The surface this binder covers is mostly loop and strand: a loop carrying a tyrosine and a lysine, a neighbouring stretch rich in positive charge, and the edge of a helix. It belongs to a DUF2188 domain-containing protein from Pseudomonas, and the binder is an antibody Fv. All structures here are computed, as is every verdict on whether binding rises, falls or stays put.

The target sequence: MDDYHLSPTYKGWGLKKEGAERTSKRAATKHELVSSLSDFFDGKTASVKIQKADATIEGERTYSRSADANRLRR

The starting design: VH: QVQLVQSGAEVKKPGASVKLSCKASGFTGGLSFISWVRQAPGQGLEWMGEINLNIGKSNYAQKFQGRVTITADTSTSTAYMELSSLRSEDTAVYYCARSLLIYDYSSGIWILSGADSWGQGTLVTVSS VL: DIQMTQSPSSLSASVGDKVTITCHASQGINNDLAWYQQKPGKAPKPLIYAASKLQSGVPSRFSGGGSGADYTLTISSLQPEDFATYYCQQDDDDGSTFGQGTKVEIK

Folding the sequences together gives this model.
């Protein structure tokens, strides 16, 4: 399972895989980036630590393969 | 359309500081960033740092960390760059440039526009 | 730090030639790449952003390509006004770096 951080950047908000130098995905707002994660992780398993604007940890979300659409295709 | 107008040329002694300004005129709305890029005589472009005009947050190249401060006054759409402890190697033309964070509907992702507008440049000469 | 390396450092070509300049990043940069043209004594002129998107007003003979860590700027038919130095730039949420430049001389 891949571990990610969703954190503020000087350009907005970024999703970064733990240990990576570059942002995997970006958005202007936290809400927009969080809303994109189910599609981004479609068919993948990942854990995302979500930060507040002050960089403290707000919480953690776990993503697994897309539920009904991906299961039905299998 | 955006125009970036920079402050005038500076002559400084080693050890001094310089503070340059970059005023954006015309529409600069959206998620806008002002970067500072310098070019020493006969040399290439060197990125120094950038400020997010909407939130005032700055980021600096590692080489300049501790010597450069980039700020902005959003009420006047003006960015500033201050470089301290000047050396002769800091003699260069200093440019400001504007870029945007854009949502690209065709790809469904947020992209960076690159520096789509550049100021005229400010020569800073550091000599004893 | 992401290093950007352009090739070649300089080239000479004739009007009408196809010219290709490459830019190599020290790691993948997800198409966060721009190209600029600079003539002596002038500020850089934007050409390409997001690896392949043409900036407004840029002639269609300019095109950008590539992905991952390797990118190209192509001038399909070199014109006399294309004599300049060309720079690539990677941009990211953590900072930016320029390539060292490629000087294009017209024979």
């Amino acid at each position: 399972m891949d571990d990610y951080h969703l954190s503020p950047t000087y350009k907005g908000w970024g999703l970064k895989k733990e240990g990576a130098e570059r942002t995997s995905k970006r958005a202007a707002t936290k809400h927009e980036l969080v809303s994109s994660l189910s599609d981004f992780f479609d068919g993948k398993t990942a854990s995302v630590k979500i930060q507040k604007a002050d960089a403290t940890i707000e919480g953690e979300r776990t993503y697994s393969r897309s539920a009904d659409a991906n299961r039905l295709r299998r | 359309q955006v125009q970036l107008v920079q402050s005038g040329a500076e002559v400084k002694k080693p050890g001094a500081s310089v503070k340059l300004s970059c005023k954006a005129s015309g529409f600069t709305g959206g998620l806008s960033f002002i970067s500072w890029v310098r070019q020493a005589p006969g040399q290439g472009l060197e990125w120094m740092g950038e400020i997010n005009l909407n939130i005032g947050k700055s980021n600096y190249a590692q080489k300049f960390q501790g010597r450069v401060t980039i700020t902005a006054d959003t009420s006047t759409s003006t960015a500033y760059m201050e470089l301290s402890s000047l050396r002769s190697e800091d003699t260069a033309v200093y440019y400001c440039a504007r870029s945007l964070l854009i949502y690209d509907y065709s790809s469904g992702i947020w992209i960076l526009s690159g520096a789509d507008s550049w100021g005229q440049g400010t020569l800073v000469t550091v000599s004893s | 730090d992401i290093q950007m390396t352009q090739s070649p450092s300089s080239l000479s070509a004739s009007v009408g030639d196809k010219v290709t300049i490459t830019c190599h990043a020290s790691q993948g940069i997800n198409n966060d790449l721009a190209w600029y043209q600079q003539k002596p004594g002038k500020a850089p002129k934007p050409l390409i952003y997001a690896a392949s998107k043409l900036q407004s007003g840029v002639p269609s003979r300019f095109s950008g390509g590539g992905s991952g860590a390797d990118y190209t700027l192509t001038i399909s038919s070199l014109q006399p006004e294309d004599f300049a130095t060309y720079y690539c730039q990677q941009d990211d949420d953590d900072g930016s770096t320029f390539g060292q430049g490629t000087k294009v001389e017209i024979k």

H: and L: mark the binder's heavy and light chains, each numbered sequentially, and residues without a prefix are the target's.

The first variant is L:p.Asp32Glu in CDR-L1, where the aspartate forms salt bridges with Arg22 and Arg26. It is predicted to leave the binder better able to bind the target, and becomes the best design so far. Glutamate keeps both bridges, and its extra methylene may let it reach them more comfortably.

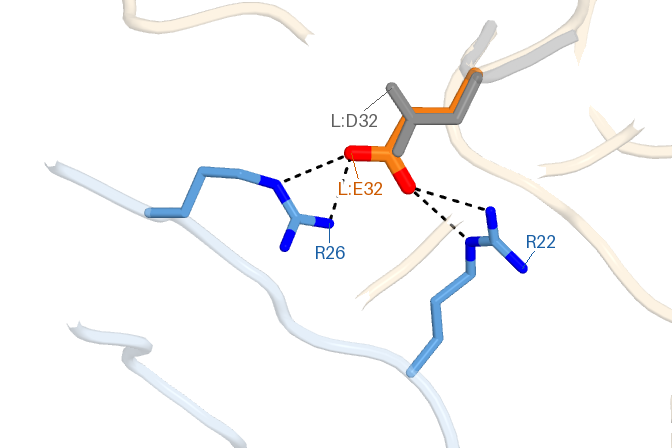
L:p.Asp32Glu beside Arg22 and Arg26, with the old side chain gray, the new one orange and target residues blue. Only one of the repeated predictions is pictured each time, with dashes for its possible hydrogen bonds; a bond that most other predictions lack is treated as absent in the text.

In CDR-H1, H:p.Phe33Trp enlarges a ring that rests against Tyr10 and Lys11. Predicted affinity holds steady, so phenylalanine stays. Tryptophan touches the same residues, and gains and losses elsewhere seem to cancel.

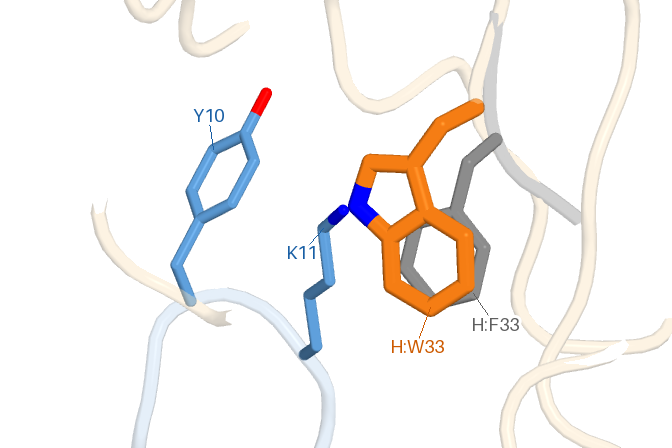
H:p.Phe33Trp with Tyr10 and Lys11.

L:p.Asp92Trp replaces a CDR-L3 aspartate that lies against Arg22 and pairs with its charge. Against the best design so far, it likely loses heavily on binding. No reliable bound structure emerges. The bulky ring may not fit, though the lost charge could also matter.

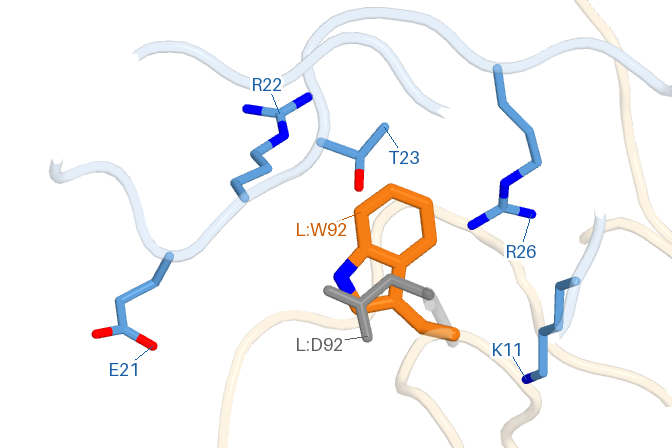
L:p.Asp92Trp near Lys11, Arg22 and Arg26.

The next variant combines H:p.Ile55Val in CDR-H2 with H:p.Ile109Asn and H:p.Trp110Tyr in CDR-H3. H:Ile55 grazes Thr9 and Tyr10, H:Ile109 grazes Lys25, and H:Trp110 covers Arg26, Ala27, Ala28 and Glu32. The trio is expected to improve binding and is carried forward.

H:Val55 makes no lasting contact, but H:Asn109 lies along Lys25 and hydrogen bonds to the backbone of Ser24 and Arg26. H:Tyr110 gives up Ala28 while hydrogen bonding to Glu32 and, through its backbone, to Arg26. A strand's exposed backbone suits polar partners, which may explain the gain, though no substitution can be credited alone.

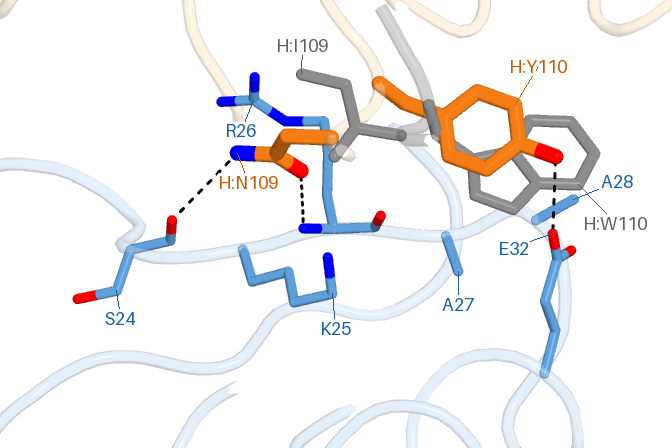
H:p.Ile109Asn and H:p.Trp110Tyr along Ser24 to Ala28 and Glu32.

H:p.Leu31Ile, H:p.Asn109Trp and L:p.Gly28His change a leucine touching Ala28, the asparagine holding the strand, and a glycine brushing Glu21 and Arg22. Predicted affinity drops sharply, and the complex cannot be modelled convincingly. Tryptophan cannot copy the amide's hydrogen bonding, which makes it one suspect.

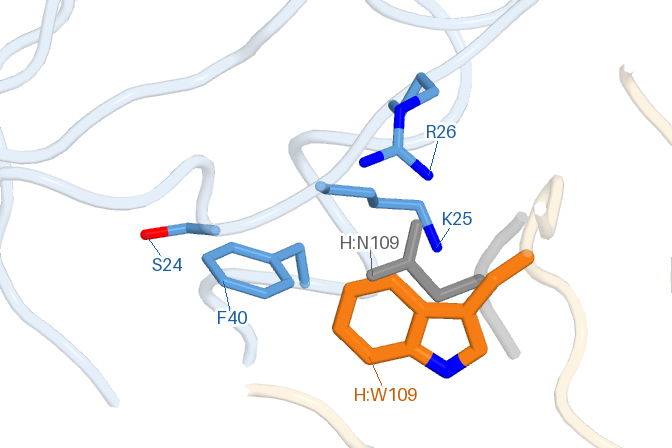
H:p.Asn109Trp near Ser24, Lys25 and Arg26.

H:p.Glu50Asp shortens a salt bridge partner of Lys11, H:p.Asn109Thr alters the strand contact, and H:p.Leu112Trp enlarges a side chain resting on Lys11. Together they likely lose badly on binding, with no dependable placement on the target. The shorter side chains may fall short of their partners, or tryptophan may crowd the lysine.

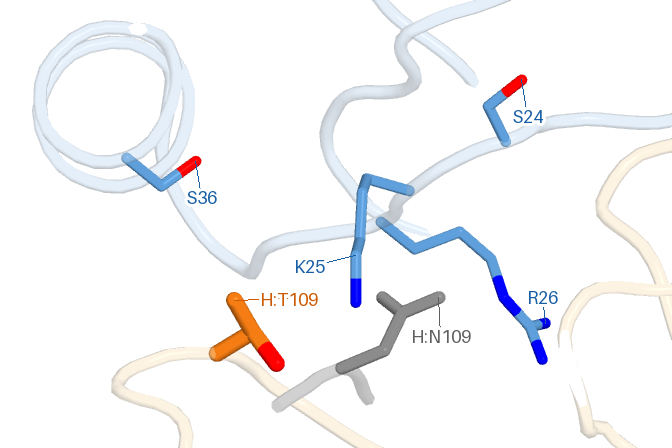
H:p.Asn109Thr near Ser24, Lys25 and Arg26.

In CDR-L1, L:p.Ile29Asp replaces a residue that lies against Arg22 and hydrogen bonds to it through the backbone. The variant is predicted to bind less well. Aspartate gains a salt bridge to Arg22, but the backbone bond goes, and L:Gln27, L:Asn30 and L:Glu32 lose close contacts with Glu21 or Arg22. Isoleucine probably helps shape this loop.

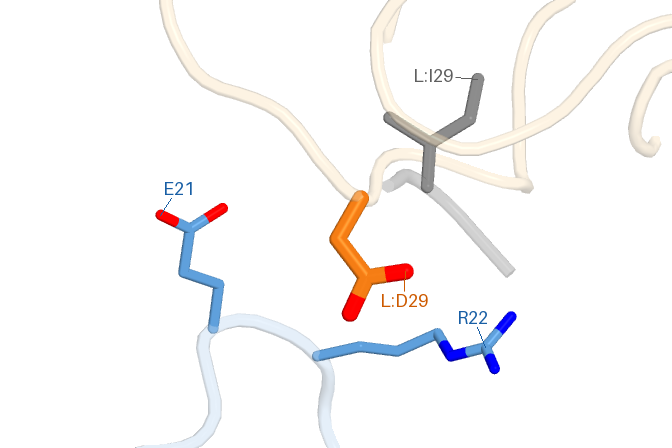
L:p.Ile29Asp beside Glu21 and Arg22.

H:p.Leu31Arg, H:p.Phe33Glu and L:p.Asp92Tyr alter residues that meet Ala28, Lys11 and Arg22, respectively. Computed affinity falls steeply, and no credible complex appears. A ring at L:92 recalls the earlier tryptophan, but putting charges in place of hydrophobic CDR-H1 residues could be just as costly.

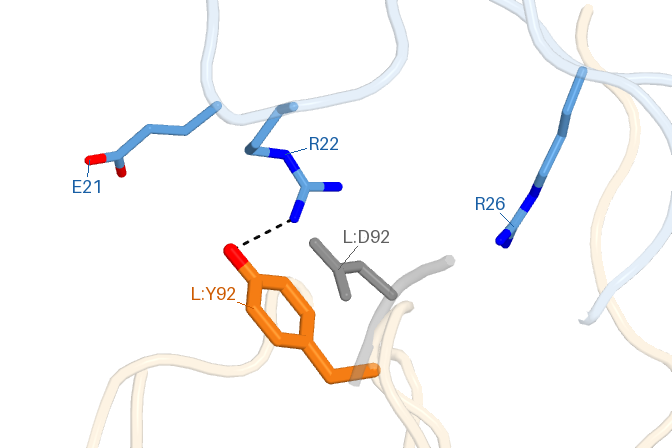
L:p.Asp92Tyr near Glu21, Arg22 and Arg26.

L:p.Asp92Ser, on its own, removes that aspartate's charge pairing with Arg22. It likely ties on binding, and the best design so far stands. Serine only skims Lys11 and Arg22, while L:Asp93 settles against Thr23. This salt bridge seems dispensable, pointing to bulk as the trouble with tryptophan here.

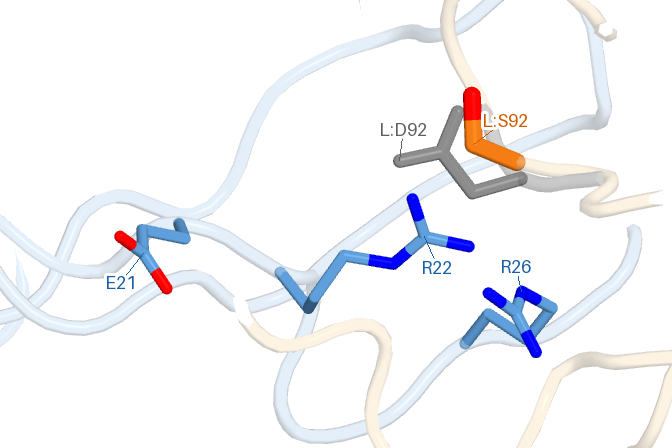
L:p.Asp92Ser near Glu21, Arg22 and Arg26.

Next come H:p.Asn109Trp, L:p.Gln27Arg and L:p.Asp93Tyr. The asparagine holds the strand and the glutamine touches Glu21. The aspartate, in CDR-L3, hydrogen bonds to Thr9 and Thr23, touches Lys11 and forms a salt bridge with Arg26. The variant is predicted to be far less able to bind, and its position on the target is unresolved. Trading well-connected polar residues for rings is a plausible cause.

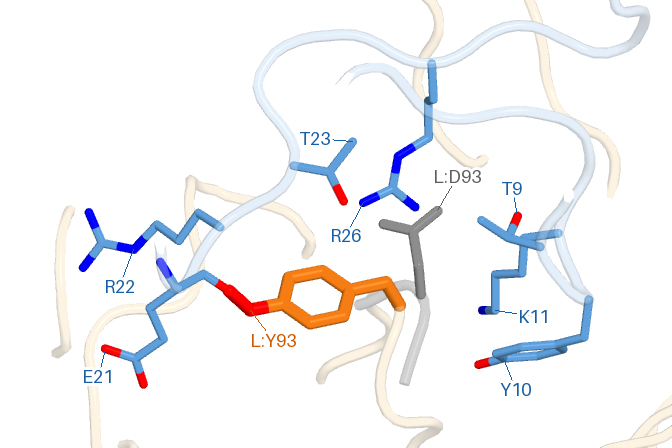
L:p.Asp93Tyr among Thr9, Lys11, Thr23 and Arg26.

H:p.Lys57Arg changes a contact with Tyr10, L:p.Ile29Val trims a contact with Arg22, and L:p.Asp93Leu replaces the partner of Thr9, Thr23 and Arg26. Predicted affinity plunges, leaving no trustworthy structure to inspect. Leucine is the least conservative change, offering neither charge nor side-chain hydrogen bonds, but it is not tested alone.

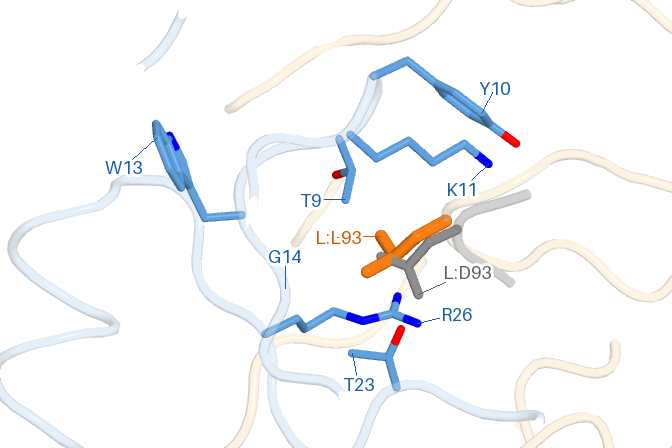
L:p.Asp93Leu among Thr9, Lys11, Thr23 and Arg26.

H:p.Leu101Trp, L:p.Ile29Met and L:p.Asp91Asn involve a CDR-H3 leucine against Arg26, the isoleucine against Arg22, and an aspartate that pairs with Lys11 and bonds to Arg22 through its backbone. The combination likely loses by a wide margin.

H:Trp101 spreads across Lys11 and Arg26 to Ala28, and hydrogen bonds to the Lys11 backbone. However, L:Met29 hardly reaches Arg22 and L:Asn91 loses the salt bridge. The larger heavy-chain footprint apparently cannot make up for a loosened light chain.

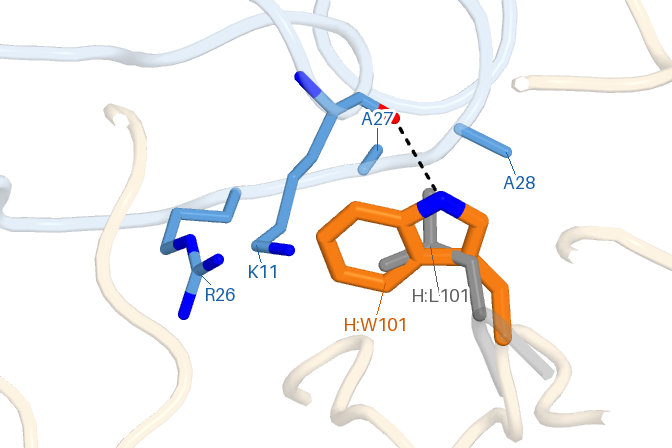
H:p.Leu101Trp with Lys11 and Arg26 to Ala28, the old binder overlaid on the new pose.

H:p.Ser58Leu changes a serine at the fringe of Tyr10, while L:p.Asn30Arg and L:p.Asp92Asn change neighbours of Arg22. The variant is expected to bind less well. H:Leu58 stays peripheral and both light-chain residues still touch Arg22, though without the L:92 salt bridge. Since serine tolerates that loss, the added positive charge beside Arg22 may be more to blame.

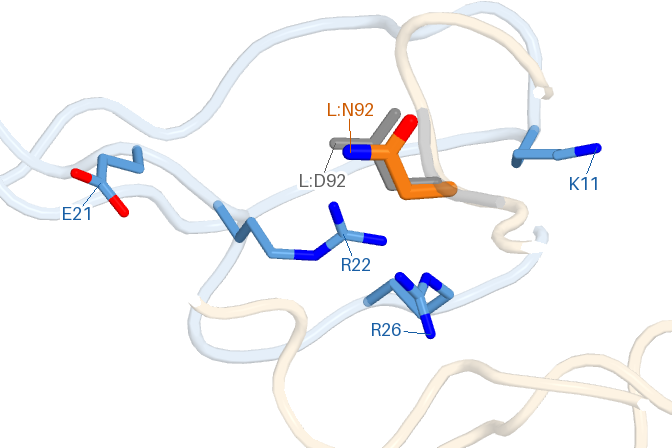
L:p.Asp92Asn near Lys11, Arg22 and Arg26.

H:p.Val55Ile restores the original residue where valine has no lasting contact, H:p.Leu112Phe changes the leucine on Lys11, and L:p.Asp92Ser again removes a salt bridge to Arg22. Predicted affinity goes up, making this the best design so far.

H:Phe112 touches both Lys11 and Arg26, L:Ser92 makes a backbone hydrogen bond to Lys11, and H:Ile55 brushes Tyr10. H:Glu50 also regains its hydrogen bond to Tyr10. Aromatic rings suit long cationic side chains, and serine alone made little difference, so phenylalanine is a plausible but unproven contributor.

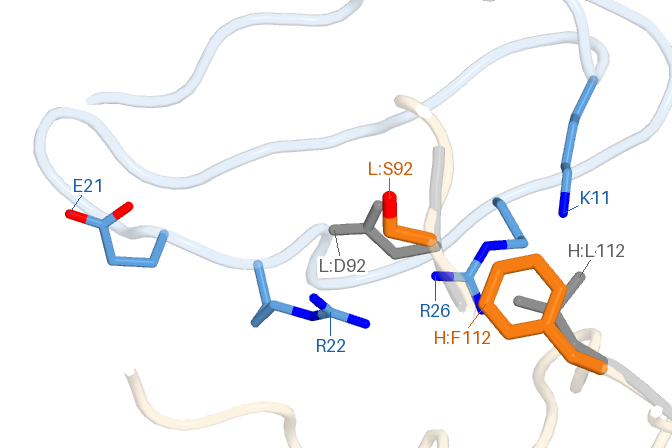
L:p.Asp92Ser and H:p.Leu112Phe with Lys11, Arg22 and Arg26.

L:p.Asp93Ile singles out the aspartate that now touches Thr9, hydrogen bonds to Thr23 and pairs with Arg26. It likely loses heavily on binding. Isoleucine nestles among these residues, Lys11 and Gly12, but makes neither polar interaction, and H:Asn109 lets go of Ser24. Hydrophobic contact appears a poor substitute in this polar spot.

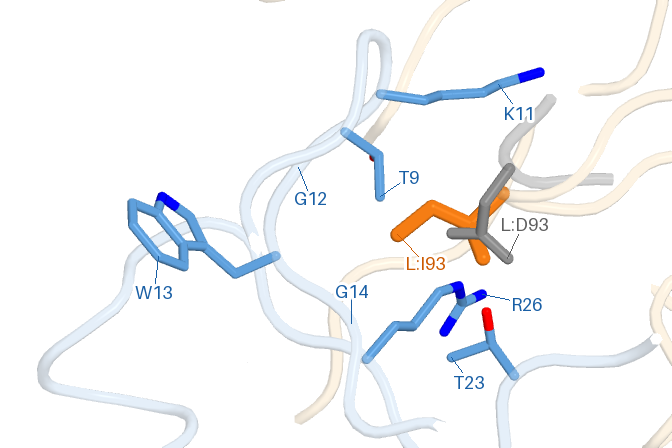
L:p.Asp93Ile among Thr9, Lys11, Gly12, Thr23 and Arg26.

L:p.Asp93Met puts a flexible side chain in place of the same partner of Thr23 and Arg26. The variant is predicted to be much less able to bind, and yields no convincing complex. With branched and flexible replacements both faring poorly, the missing carboxylate is the simplest explanation.

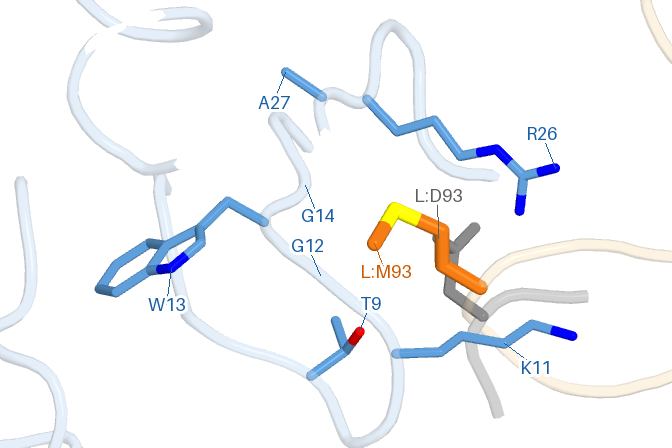
L:p.Asp93Met near Thr9, Lys11 and Arg26.

In CDR-H2, H:p.Asn52Asp swaps an amide that hydrogen bonds to the Tyr10 backbone for an acid of similar size. Computed affinity falls sharply, and the binder finds no well-defined position. Asparagine can donate a hydrogen bond to a backbone carbonyl and aspartate cannot, which may be the reason.

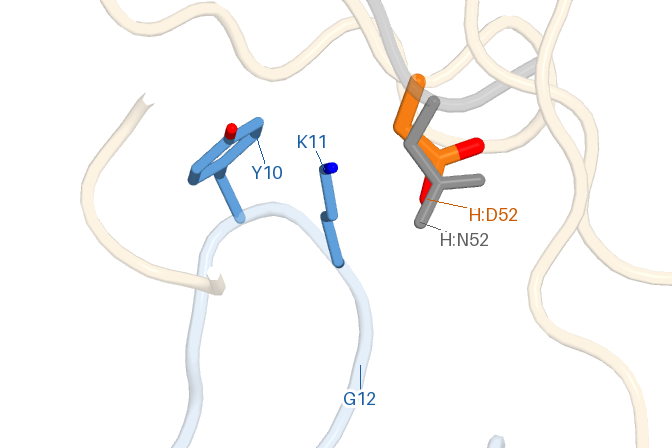
H:p.Asn52Asp beside Tyr10, Lys11 and Gly12.

H:p.Ser58Thr adds a methyl group to a serine that only skims Tyr10. It likely ties on binding, so serine stays. Threonine is just as distant, probably too far out to matter.

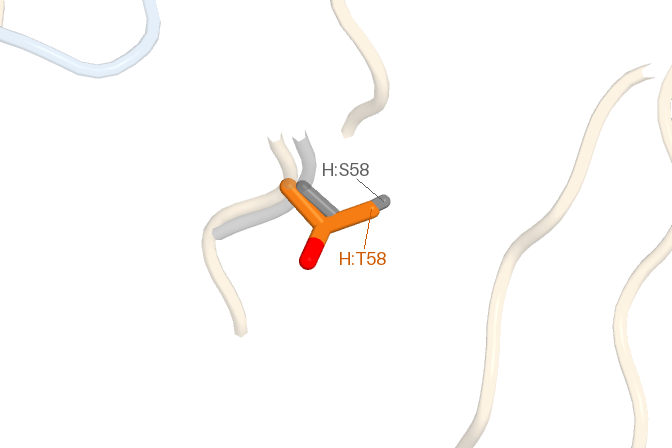
H:p.Ser58Thr, with no target residue close enough to draw.

The best design overall carries L:p.Asp32Glu, L:p.Asp92Ser, H:p.Ile109Asn, H:p.Trp110Tyr and H:p.Leu112Phe. It is predicted to bind far better than the starting design, with moderate confidence in the modelled interface.

Its sequence: VH: QVQLVQSGAEVKKPGASVKLSCKASGFTGGLSFISWVRQAPGQGLEWMGEINLNIGKSNYAQKFQGRVTITADTSTSTAYMELSSLRSEDTAVYYCARSLLIYDYSSGNYIFSGADSWGQGTLVTVSS VL: DIQMTQSPSSLSASVGDKVTITCHASQGINNELAWYQQKPGKAPKPLIYAASKLQSGVPSRFSGGGSGADYTLTISSLQPEDFATYYCQQDSDDGSTFGQGTKVEIK

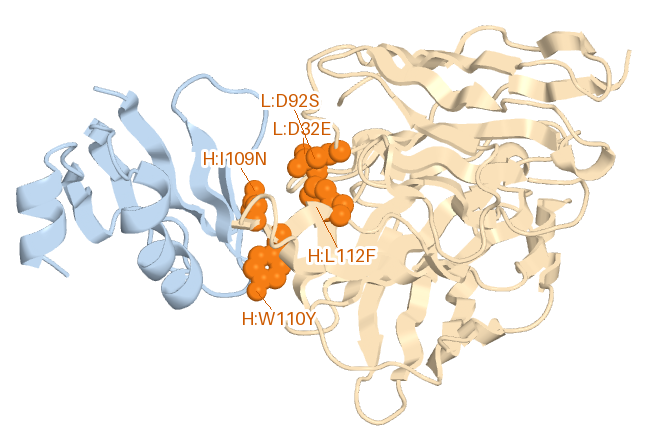
The final complex, with the target pale blue, the binder pale orange and side chains that differ from the start as orange spheres.

The predictions favor a binder that meets Lys11, Arg22 and Arg26 with well-placed acids. The clearest cases are aspartate at L:93 and glutamate at L:32, while H:Glu50 and L:Asp91 pair with Lys11. Exposed target backbone appears to want amides, at H:52 for the loop and H:109 for the strand. The best design also sets aromatic rings at H:33, H:110 and H:112 against the basic side chains, with H:Tyr110 reaching Glu32. It keeps isoleucine at L:29 and a small residue at L:92.

The models argue against hydrophobic residues at L:93, bulky rings at L:92 and, less certainly, tryptophan at H:109. They also discourage adding acids simply because this surface is basic: aspartate at either L:29 or H:52 lowers predicted binding, probably because loop shape and hydrogen bond donors count for more there than charge.